Scientist: The target is an M15 family metallopeptidase from Oscillospiraceae, possibly just one domain of it. Its sequence is: MDTRAAGPMRQMIADARAQGVELLLCSAYRTRARQEVNFQNSVDTYMAMGYSEDQAVMATARLIAVPGTSEHETGLAADIVTPSYQRLDAGYAGTKAAKWLLENAASYGFVLRYPEDKTEITGIDYEPWHYRYVGVEAAKEIMAQGLCLEEYVALRERQDA

The starting minibinder is: SEKIPFSEAKRAFLRAVRENRPSEEILKTVIRLFPRLKDAADEEGEDEVSVEELERIIEIMKQ

Predicted complex (target, then binder):
């Protein structure tokens, strides 16, 4: 994990634990080569179901960032689950851990990267476990305005114009 | 615990997909989980992946 995010992550896990919430960092950093393997494995999986290669690529791109674009390659992204629920599906959102993160992660500089209501903008389906370090000031603004990162960047660019 | 090469894990995973033909929701779930086999092995400094974890993922397909 990038040094800018590592300290805040450790503090967030410690503070959650002090409040009775167990956070488990299940995935943080992947090389581009490993992301290429992950992407290809997903394409192969959809093709095993009978999808054409083009359809499999399109379906995969909604679940797994195209190699070279994954935030896990930056060391600023983290997949955060809890010991009692480690499945990467929408059911995680109902856990105490997922709810705690949604309310508190911004104070540590982390935002929910792929919100349920922002798929049309982010291009990625809902991932209640996927958090991205952006710094406390930006994270709080994003959370307060109900934005995804793409919307925040566009807003910042308009303001700077 | 039992470990196997990642290539063997992938073949077993794809066979299970073809045999069980999971719903789209379950398919997405197992696609997201499959990379964790390699992430866990890498964290432990190991080349091979856990059979137990692979079997957990395959069992999800039978739901």
């Amino acid at each position: 994990m990038d040094t800018r995010a590592a300290g805040p992550m450790r503090q967030m896990i410690a503070d959650a634990r002090a409040q009775g919430v167990e956070l488990l960092l299940c995935s943080a950093y992947r090389t581009r080569a490993r992301q290429e393997v992950n992407f290809q494995n997903s394409v192969d999986t959809y093709m095993a179901m009978g999808y054409s290669e083009d359809q499999a690529v399109m379906a995969t791109a909604r679940l797994i960032a195209v190699p070279g674009t994954s935030e896990h390659e930056t060391g600023l992204a983290a997949d955060i689950v809890t010991p009692s629920y480690q499945r990467l599906d929408a059911g995680y959102a109902g856990t105490k851990a997922a709810k705690w993160l949604l309310e508190n992660a911004a104070s540590y500089g982390f935002v929910l990267r792929y919100p349920e209501d922002k798929t049309e903008i982010t291009g990625i389906d809902y991932e209640p476990w996927h958090y991205r370090y952006v710094g406390v000031e930006a994270a709080k603004e994003i959370m307060a305005q109900g934005l995804c990162l793409e919307e925040y960047v566009a807003l910042r660019e308009r303001q700077d114009a | 615990s039992e470990k196997i090469p990642f290539s063997e894990a992938k073949r077993a995973f794809l066979r299970a997909v073809r045999e069980n033909r999971p719903s789209e929701e379950i398919l997405k779930t197992v696609i997201r989980l499959f990379p964790r086999l390699k992430d866990a092995a890498d964290e432990e400094g190991e080349d091979e992946v856990s059979v137990e974890e692979l079997e957990r993922i395959i069992e999800i397909m039978k739901q």

Where on the target does it sit?

Colleague: Along a helix that includes the target's Arg34, Asn41, Thr45 and Met49, and against nearby loops carrying Arg87, Leu88 and Trp129. The binder mainly uses its first two helices. Every structure and binding outcome here is computed, not measured.

Scientist: Each swap is in the binder and is compared with the current lead, for now the starting design. Is the p.Arg21Tyr mutant predicted to hold the target more tightly?

Colleague: Seemingly not; its grip loosens sharply. Arg21, in a binder loop, hydrogen-bonds to the backbone of the target's Met49. The mutant has no reliable pose, so I can only infer that a rigid ring is a poor substitute for that long, flexible donor.

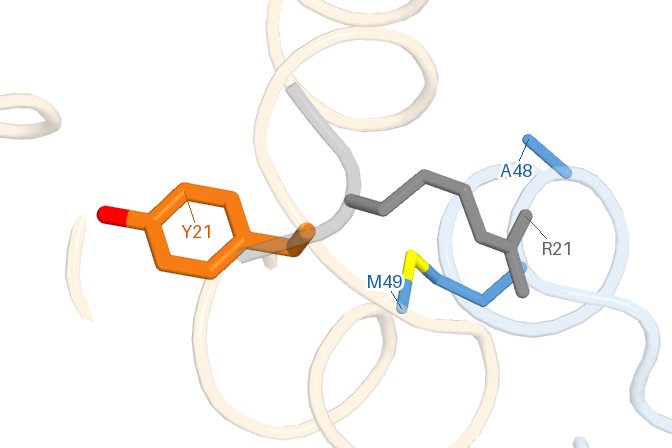
The p.Arg21Tyr mutant laid onto the lead's pose near target Ala48 and Met49, with the old side chain gray, the new one orange and target residues blue. In every panel, a dashed line is a polar contact in that particular model; the text follows the consensus of the predictions, so the two can differ.

Scientist: Before I put p.Phe13Leu on the order sheet, is it expected to hurt binding?

Colleague: Yes, predicted binding suffers badly. Phe13, in the first helix, rests against the target's Thr45. Leucine is also hydrophobic but smaller, and may leave that space underfilled. With no trustworthy placement for the mutant, that remains a guess.

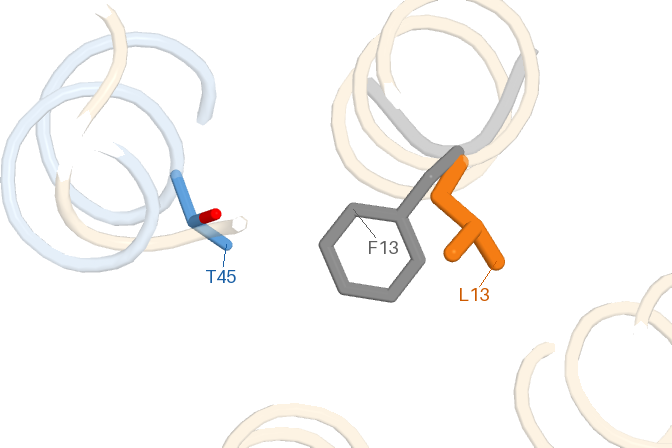
The p.Phe13Leu mutant laid onto the lead's pose beside target Thr45.

Scientist: What does p.Ile31Met do to the modelled strength of the complex?

Colleague: It weakens it. Ile31, in the second helix, nestles among the target's Ser42, Thr45, Tyr46 and Leu63. The mutant's pose is uncertain, but a compact, branched side chain plausibly fits there better than a flexible methionine.

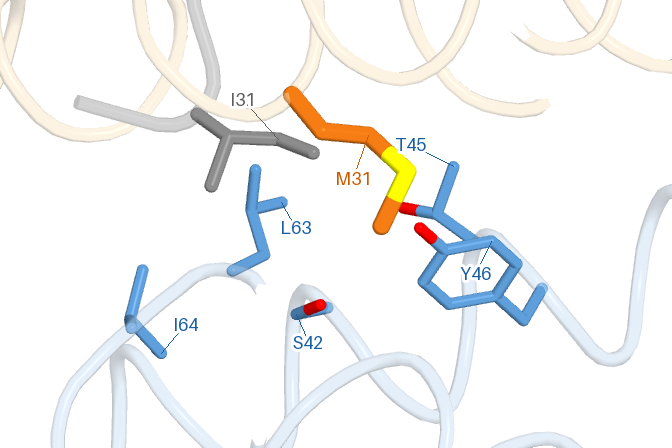
The p.Ile31Met swap among target Ser42, Thr45, Tyr46 and Leu63.

Scientist: Does p.Arg18Phe give a tighter predicted hold?

Colleague: No, a far looser one. Arg18, in the first helix, lies against the target's Ala48. That small nonpolar contact might seem to suit phenylalanine, yet the mutant cannot be placed with confidence. The contacts don't explain the loss.

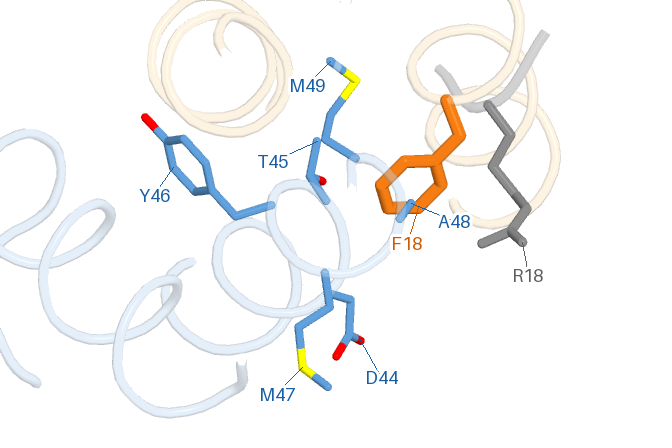
The p.Arg18Phe mutant laid onto the lead's pose near target residues Asp44 through Met49.

Scientist: Would p.Leu33Met harm binding in the predictions?

Colleague: No, it actually helps, and this mutant becomes the current lead. Leu33, in the second helix, sits against the target's Arg87 and Leu88, and methionine keeps the same partners. Its longer, more pliable chain may settle better on that loop, though no new contact accounts for the gain.

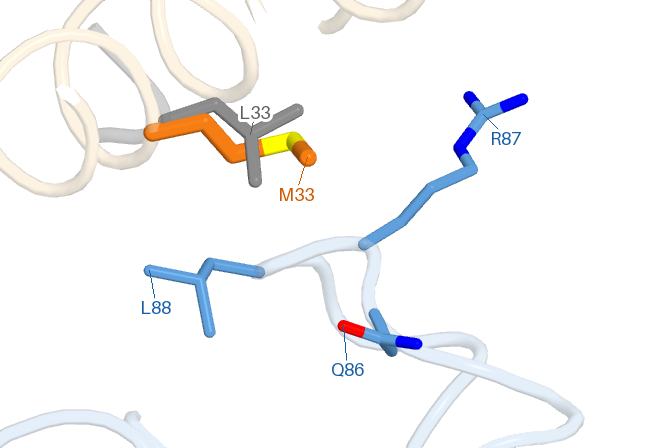
The p.Leu33Met swap beside target Gln86, Arg87 and Leu88.

Scientist: With Met33 in place, how does p.Thr29Ile affect the computed strength of the complex?

Colleague: It weakens it. Thr29, also in the second helix, touches the target's Asp89. Isoleucine keeps that contact and reaches Arg87 too, so more contact is not automatically better. Perhaps a wholly nonpolar side chain is less welcome between those charged groups.

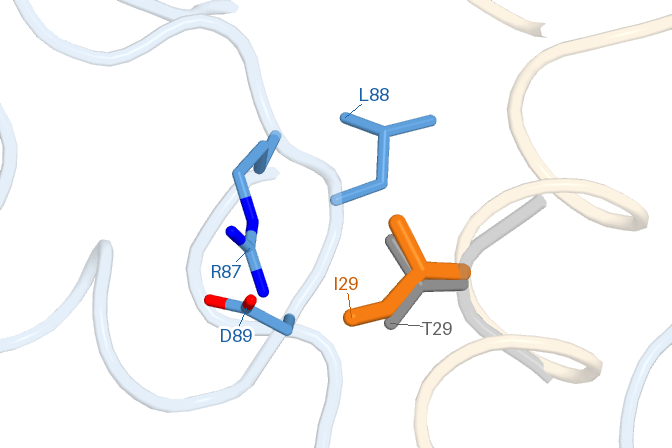
The p.Thr29Ile swap beside target Arg87, Leu88 and Asp89.

Scientist: Is the p.Arg18Tyr mutant expected to grip more firmly?

Colleague: Seemingly not; its grip loosens greatly. Arginine's contact with the target's Ala48 gives way to a complex with no dependable pose. Adding a hydroxyl to the ring evidently doesn't rescue what phenylalanine lost.

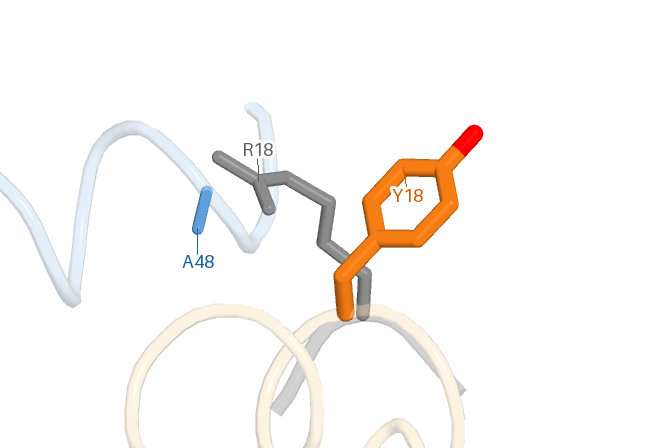
The p.Arg18Tyr mutant laid onto the lead's pose beside target Ala48.

Scientist: If I order p.Lys38Asn, should I expect binding to suffer?

Colleague: No, the prediction is essentially neutral, and the lead keeps lysine. Lys38, in the second helix, leans on the target's Arg34. Asparagine preserves that and hydrogen-bonds to the target's own Asn38. Elsewhere, binder Lys10 loses its hydrogen bond to target Asn41, and binder Asp39 its salt bridge to target Arg34, so the changes may cancel.

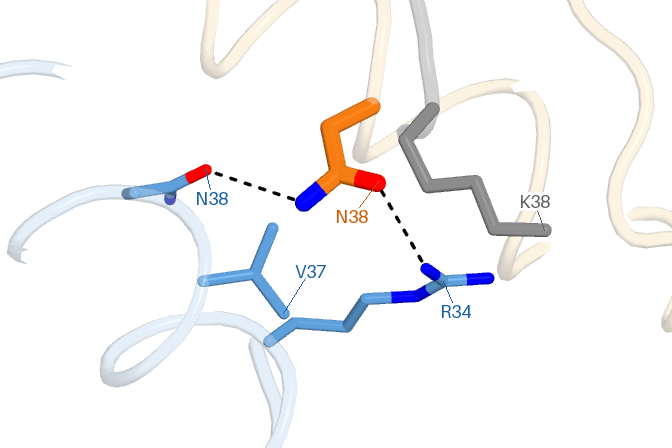
The p.Lys38Asn swap near target Arg34, Val37 and Asn38.

Scientist: What does p.Lys10Val do to the predicted complex?

Colleague: It weakens it severely. From the first helix, Lys10 lies along the target's Asn41 and Asp44, hydrogen-bonding to the former and forming a salt bridge with the latter. The mutant has no credible pose, probably because short, nonpolar valine can supply neither bond.

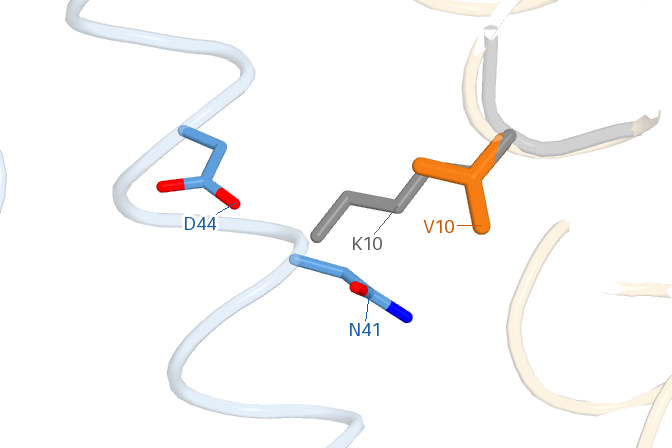
The p.Lys10Val mutant laid onto the lead's pose near target Asn41 and Asp44.

Scientist: Does the p.Pro35Asn mutant hold on more tightly in the model?

Colleague: Seemingly yes, so it becomes the current lead, keeping Met33. Pro35, in the second helix, touches the target's Asn38 and makes a backbone hydrogen bond to Arg34. Asparagine gives up that bond, stays against Asn38, and hydrogen-bonds to both its backbone and the target's Asn41. A small amide seems well matched to this polar patch.

Neighbours shift too. Binder Asp39 trades its salt bridge with target Arg34 for a hydrogen bond to target Asn38, and binder Asp42 engages Arg34 more closely. Binder Lys38 slips off Arg34, while binder Arg36 loses a hydrogen bond to target Gln86.

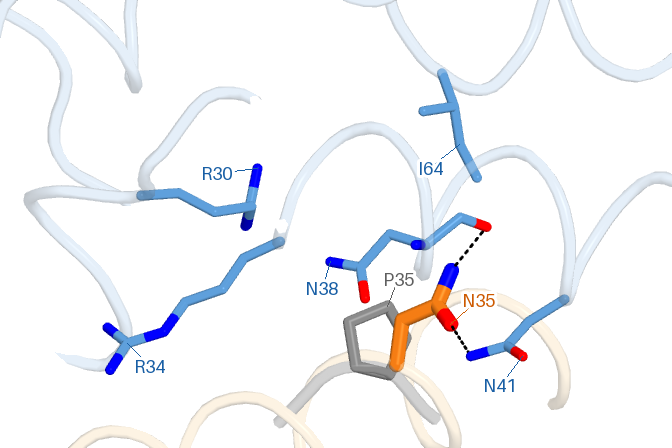
The p.Pro35Asn swap near target Arg34, Asn38 and Asn41.

Scientist: Before p.Arg18Ile goes on the order sheet, is it predicted to hurt binding?

Colleague: Yes, heavily. Again the arginine that lies on the target's Ala48 is gone and the pose becomes unreliable. Aromatic and aliphatic replacements fare alike, suggesting that arginine's charge or flexible reach matters beyond that modest contact.

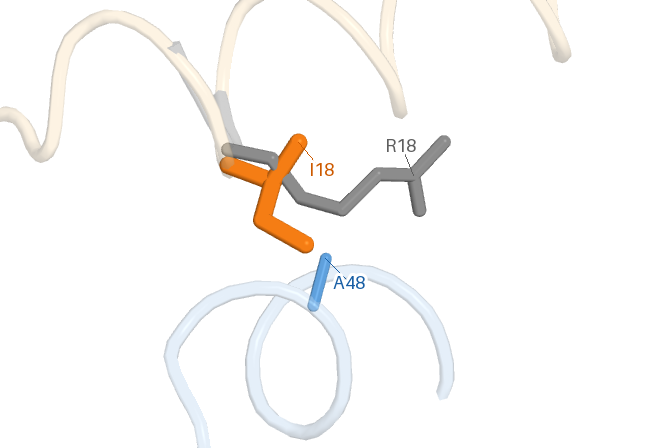
The p.Arg18Ile mutant laid onto the lead's pose beside target Ala48.

Scientist: What does p.Lys38Asp do to the modelled binding strength?

Colleague: Nothing notable, so lysine stays. In this lead it only grazes the target's Val37 and Asn38. Aspartate makes a salt bridge and a backbone hydrogen bond with target Arg34, and hydrogen-bonds to target Asn41. Binder Asp39 regains its bridge to Arg34, while binder Asp42 loses its backbone bond there. Crowding acidic groups around one arginine may offset the gains.

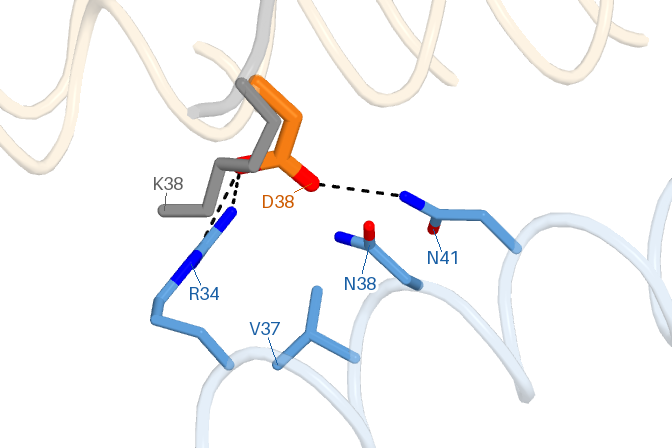
The p.Lys38Asp swap near target Arg34, Val37, Asn38 and Asn41.

Scientist: Does p.Leu14Thr tighten the predicted grip?

Colleague: No, it loosens it considerably. Leu14, in the first helix, covers the target's Asp44 and Thr45, whereas threonine merely brushes Ala48. Binder Leu27 also comes away from Thr45, and the bonds around target Arg34 reshuffle. The smaller, polar side chain seems to leave a gap in the packing.

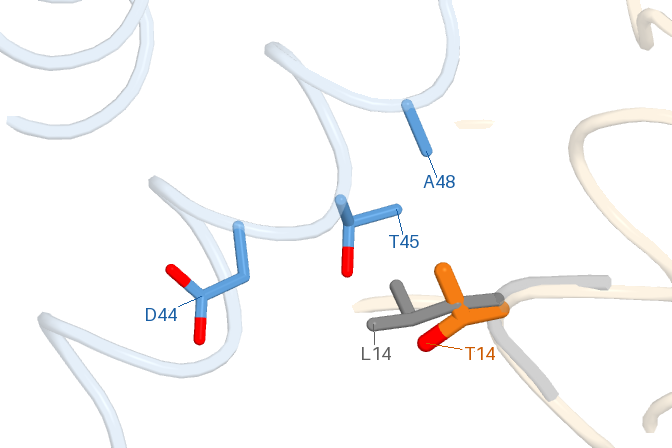
The p.Leu14Thr swap near target Asp44, Thr45 and Ala48.

Scientist: Is ordering p.Asp39Glu likely to cost any binding?

Colleague: Yes, predicted binding suffers. Asp39, in the second helix, forms a salt bridge with the target's Arg30 and a hydrogen bond with its Asn38. Glutamate keeps the bridge and lies against both Arg30 and Arg34, but hydrogen-bonds to target Ser27 instead. Binder Asp42 loses its packing and backbone bond with Arg34. The charge is unchanged, so the extra length probably disturbs this network.

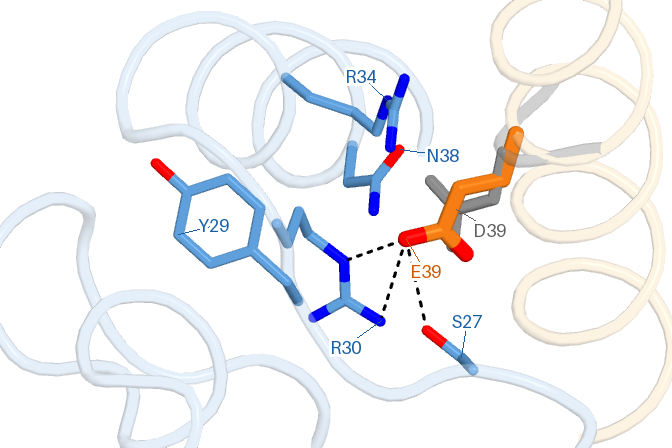
The p.Asp39Glu swap near target Ser27, Arg30, Arg34 and Asn38.

Scientist: How does p.Asn35Gln change the computed strength of the complex?

Colleague: It weakens it. Binder Asn35 hydrogen-bonds to the target's Asn41 and the backbone of its Asn38. Glutamine exchanges those for a different bond to Asn38 and a contact with target Arg30, while binder Asp42 loses its backbone bond to target Arg34. One extra methylene seems to carry the amide past its best position.

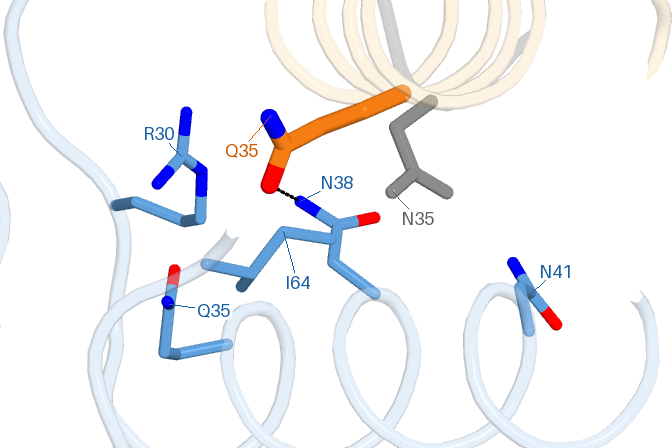
The p.Asn35Gln swap near target Arg30, Asn38 and Asn41.

Scientist: Is the p.Arg32Met mutant modelled as holding on more tightly?

Colleague: Seemingly not; its grip loosens. Arg32, in the second helix, lies against the target's Leu63, Leu88 and Trp129 and hydrogen-bonds to the Leu88 backbone. Methionine keeps the packing but lacks that bond, which points to a role for arginine's polar tip.

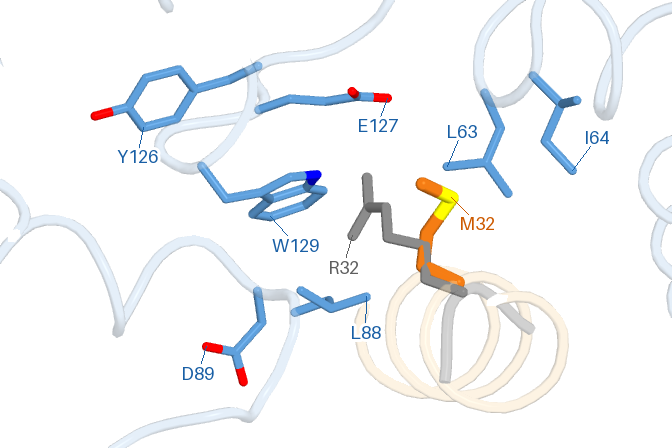
The p.Arg32Met swap among target Leu63, Leu88 and Trp129.

Scientist: Before I add p.Lys38Gln to the order, is it expected to hurt binding?

Colleague: No, it is predicted to help, and Gln38 joins Met33 and Asn35 in the current lead. Where lysine hardly reaches the target, glutamine hydrogen-bonds to its Arg34 and Asn41. Binder Asp39 recovers its salt bridge to Arg34, although binder Asp42 loses its bridge and backbone bond there. Aspartate reaches the same partners without a gain, and asparagine misses Asn41, so glutamine's advantage may be length combined with neutrality.

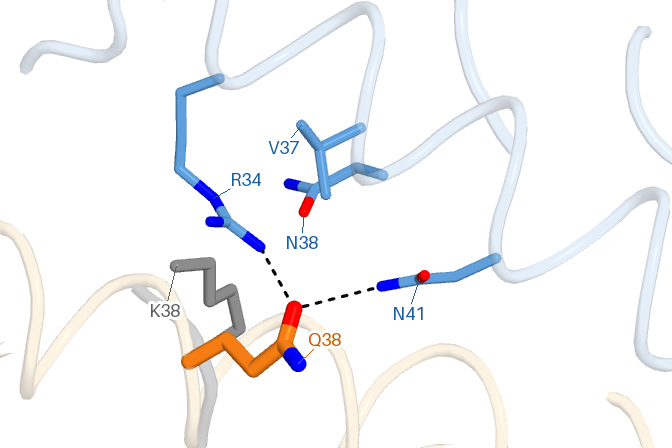
The p.Lys38Gln swap near target Arg34, Val37, Asn38 and Asn41.

Scientist: With Gln38 present, what does p.Asn35Gln do to the predicted complex?

Colleague: It weakens it, this time greatly. Glutamine again touches the target's Arg30 and bonds to its Asn38, giving up asparagine's bonds to Asn41 and the Asn38 backbone. Binder Phe34 also leaves Asn41, and binder Asp39 drops target Arg34 and Asn38 for Ser27. Binder Asp42 regains its bridge to Arg34, apparently too little to compensate.

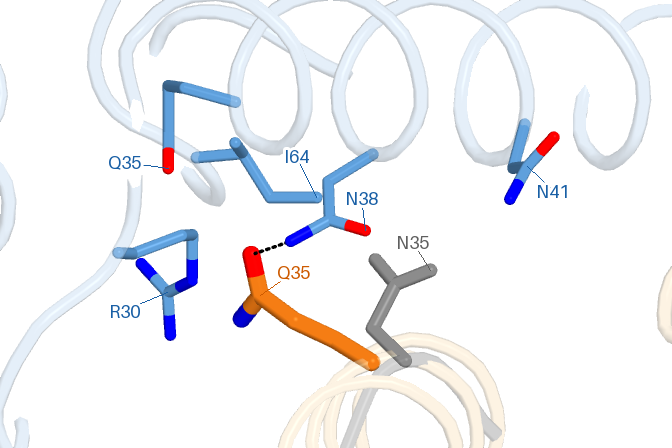
The p.Asn35Gln swap in the Gln38 design, near target Arg30, Asn38 and Asn41.

Scientist: Does p.Arg32Ser give a firmer hold in the model?

Colleague: No, a looser one. Serine still touches the target's Leu88 but loses arginine's bond to that backbone and its contact with Trp129. Binder Pro22 also parts from target Met49. Methionine misses the same hydrogen bond, which supports the idea that it matters.

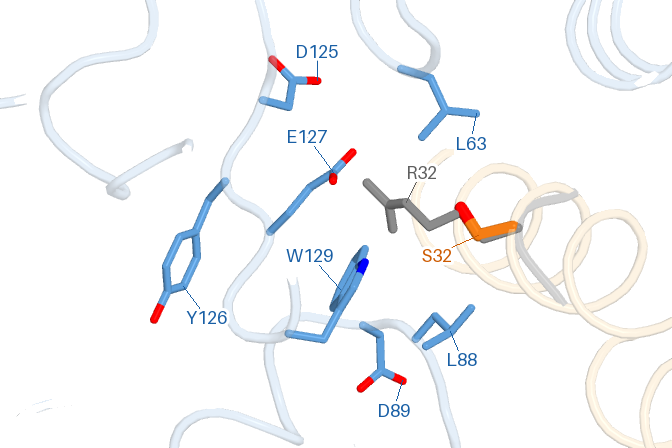
The p.Arg32Ser swap near target Leu63, Leu88 and Trp129.

Scientist: Which design comes out best overall?

Colleague: The one carrying p.Leu33Met, p.Pro35Asn and p.Lys38Gln. It is predicted to bind far better than the start, with a confidently modelled interface. Its sequence is: SEKIPFSEAKRAFLRAVRENRPSEEILKTVIRMFNRLQDAADEEGEDEVSVEELERIIEIMKQ

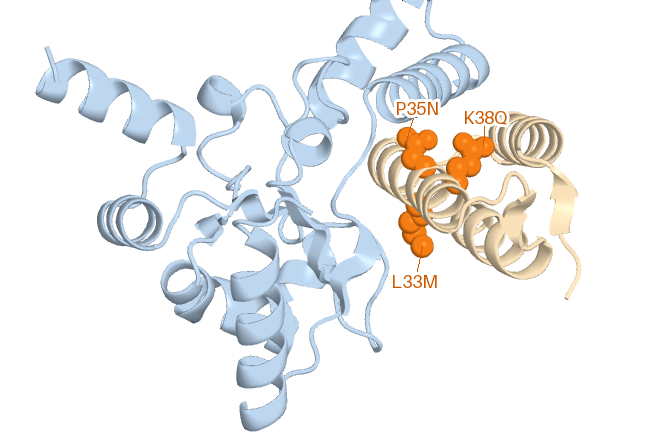
The whole final complex, with the target pale blue, the binder pale orange and the side chains that differ from the start as orange spheres.

Scientist: So what does this target want from a binder?

Colleague: Along the target's helix from Ser42 to Met49, the predictions favor well-fitted hydrophobic side chains: the binder's Phe13, Leu14 and Ile31. Around them they favor long, basic residues, with Lys10 pairing with target Asp44, Arg18 lying on target Ala48 and Arg21 reaching the target's Met49 backbone.

At the target's loops, they favor the binder's Arg32 for both packing and hydrogen bonding at Leu88, a flexible Met33 against Arg87 and Leu88, and threonine over isoleucine at binder position 29. On the polar patch formed by the target's Arg30, Arg34, Asn38 and Asn41, they prefer precise lengths from the binder: a short amide at 35, a longer amide at 38 and a short acid at 39.

Going by these predictions, avoid shrinking the binder's hydrophobic residues at 13 and 14, replacing its basic residues at 10, 18, 21 and 32 with the uncharged ones tried here, or lengthening Asn35 and Asp39 by even one carbon.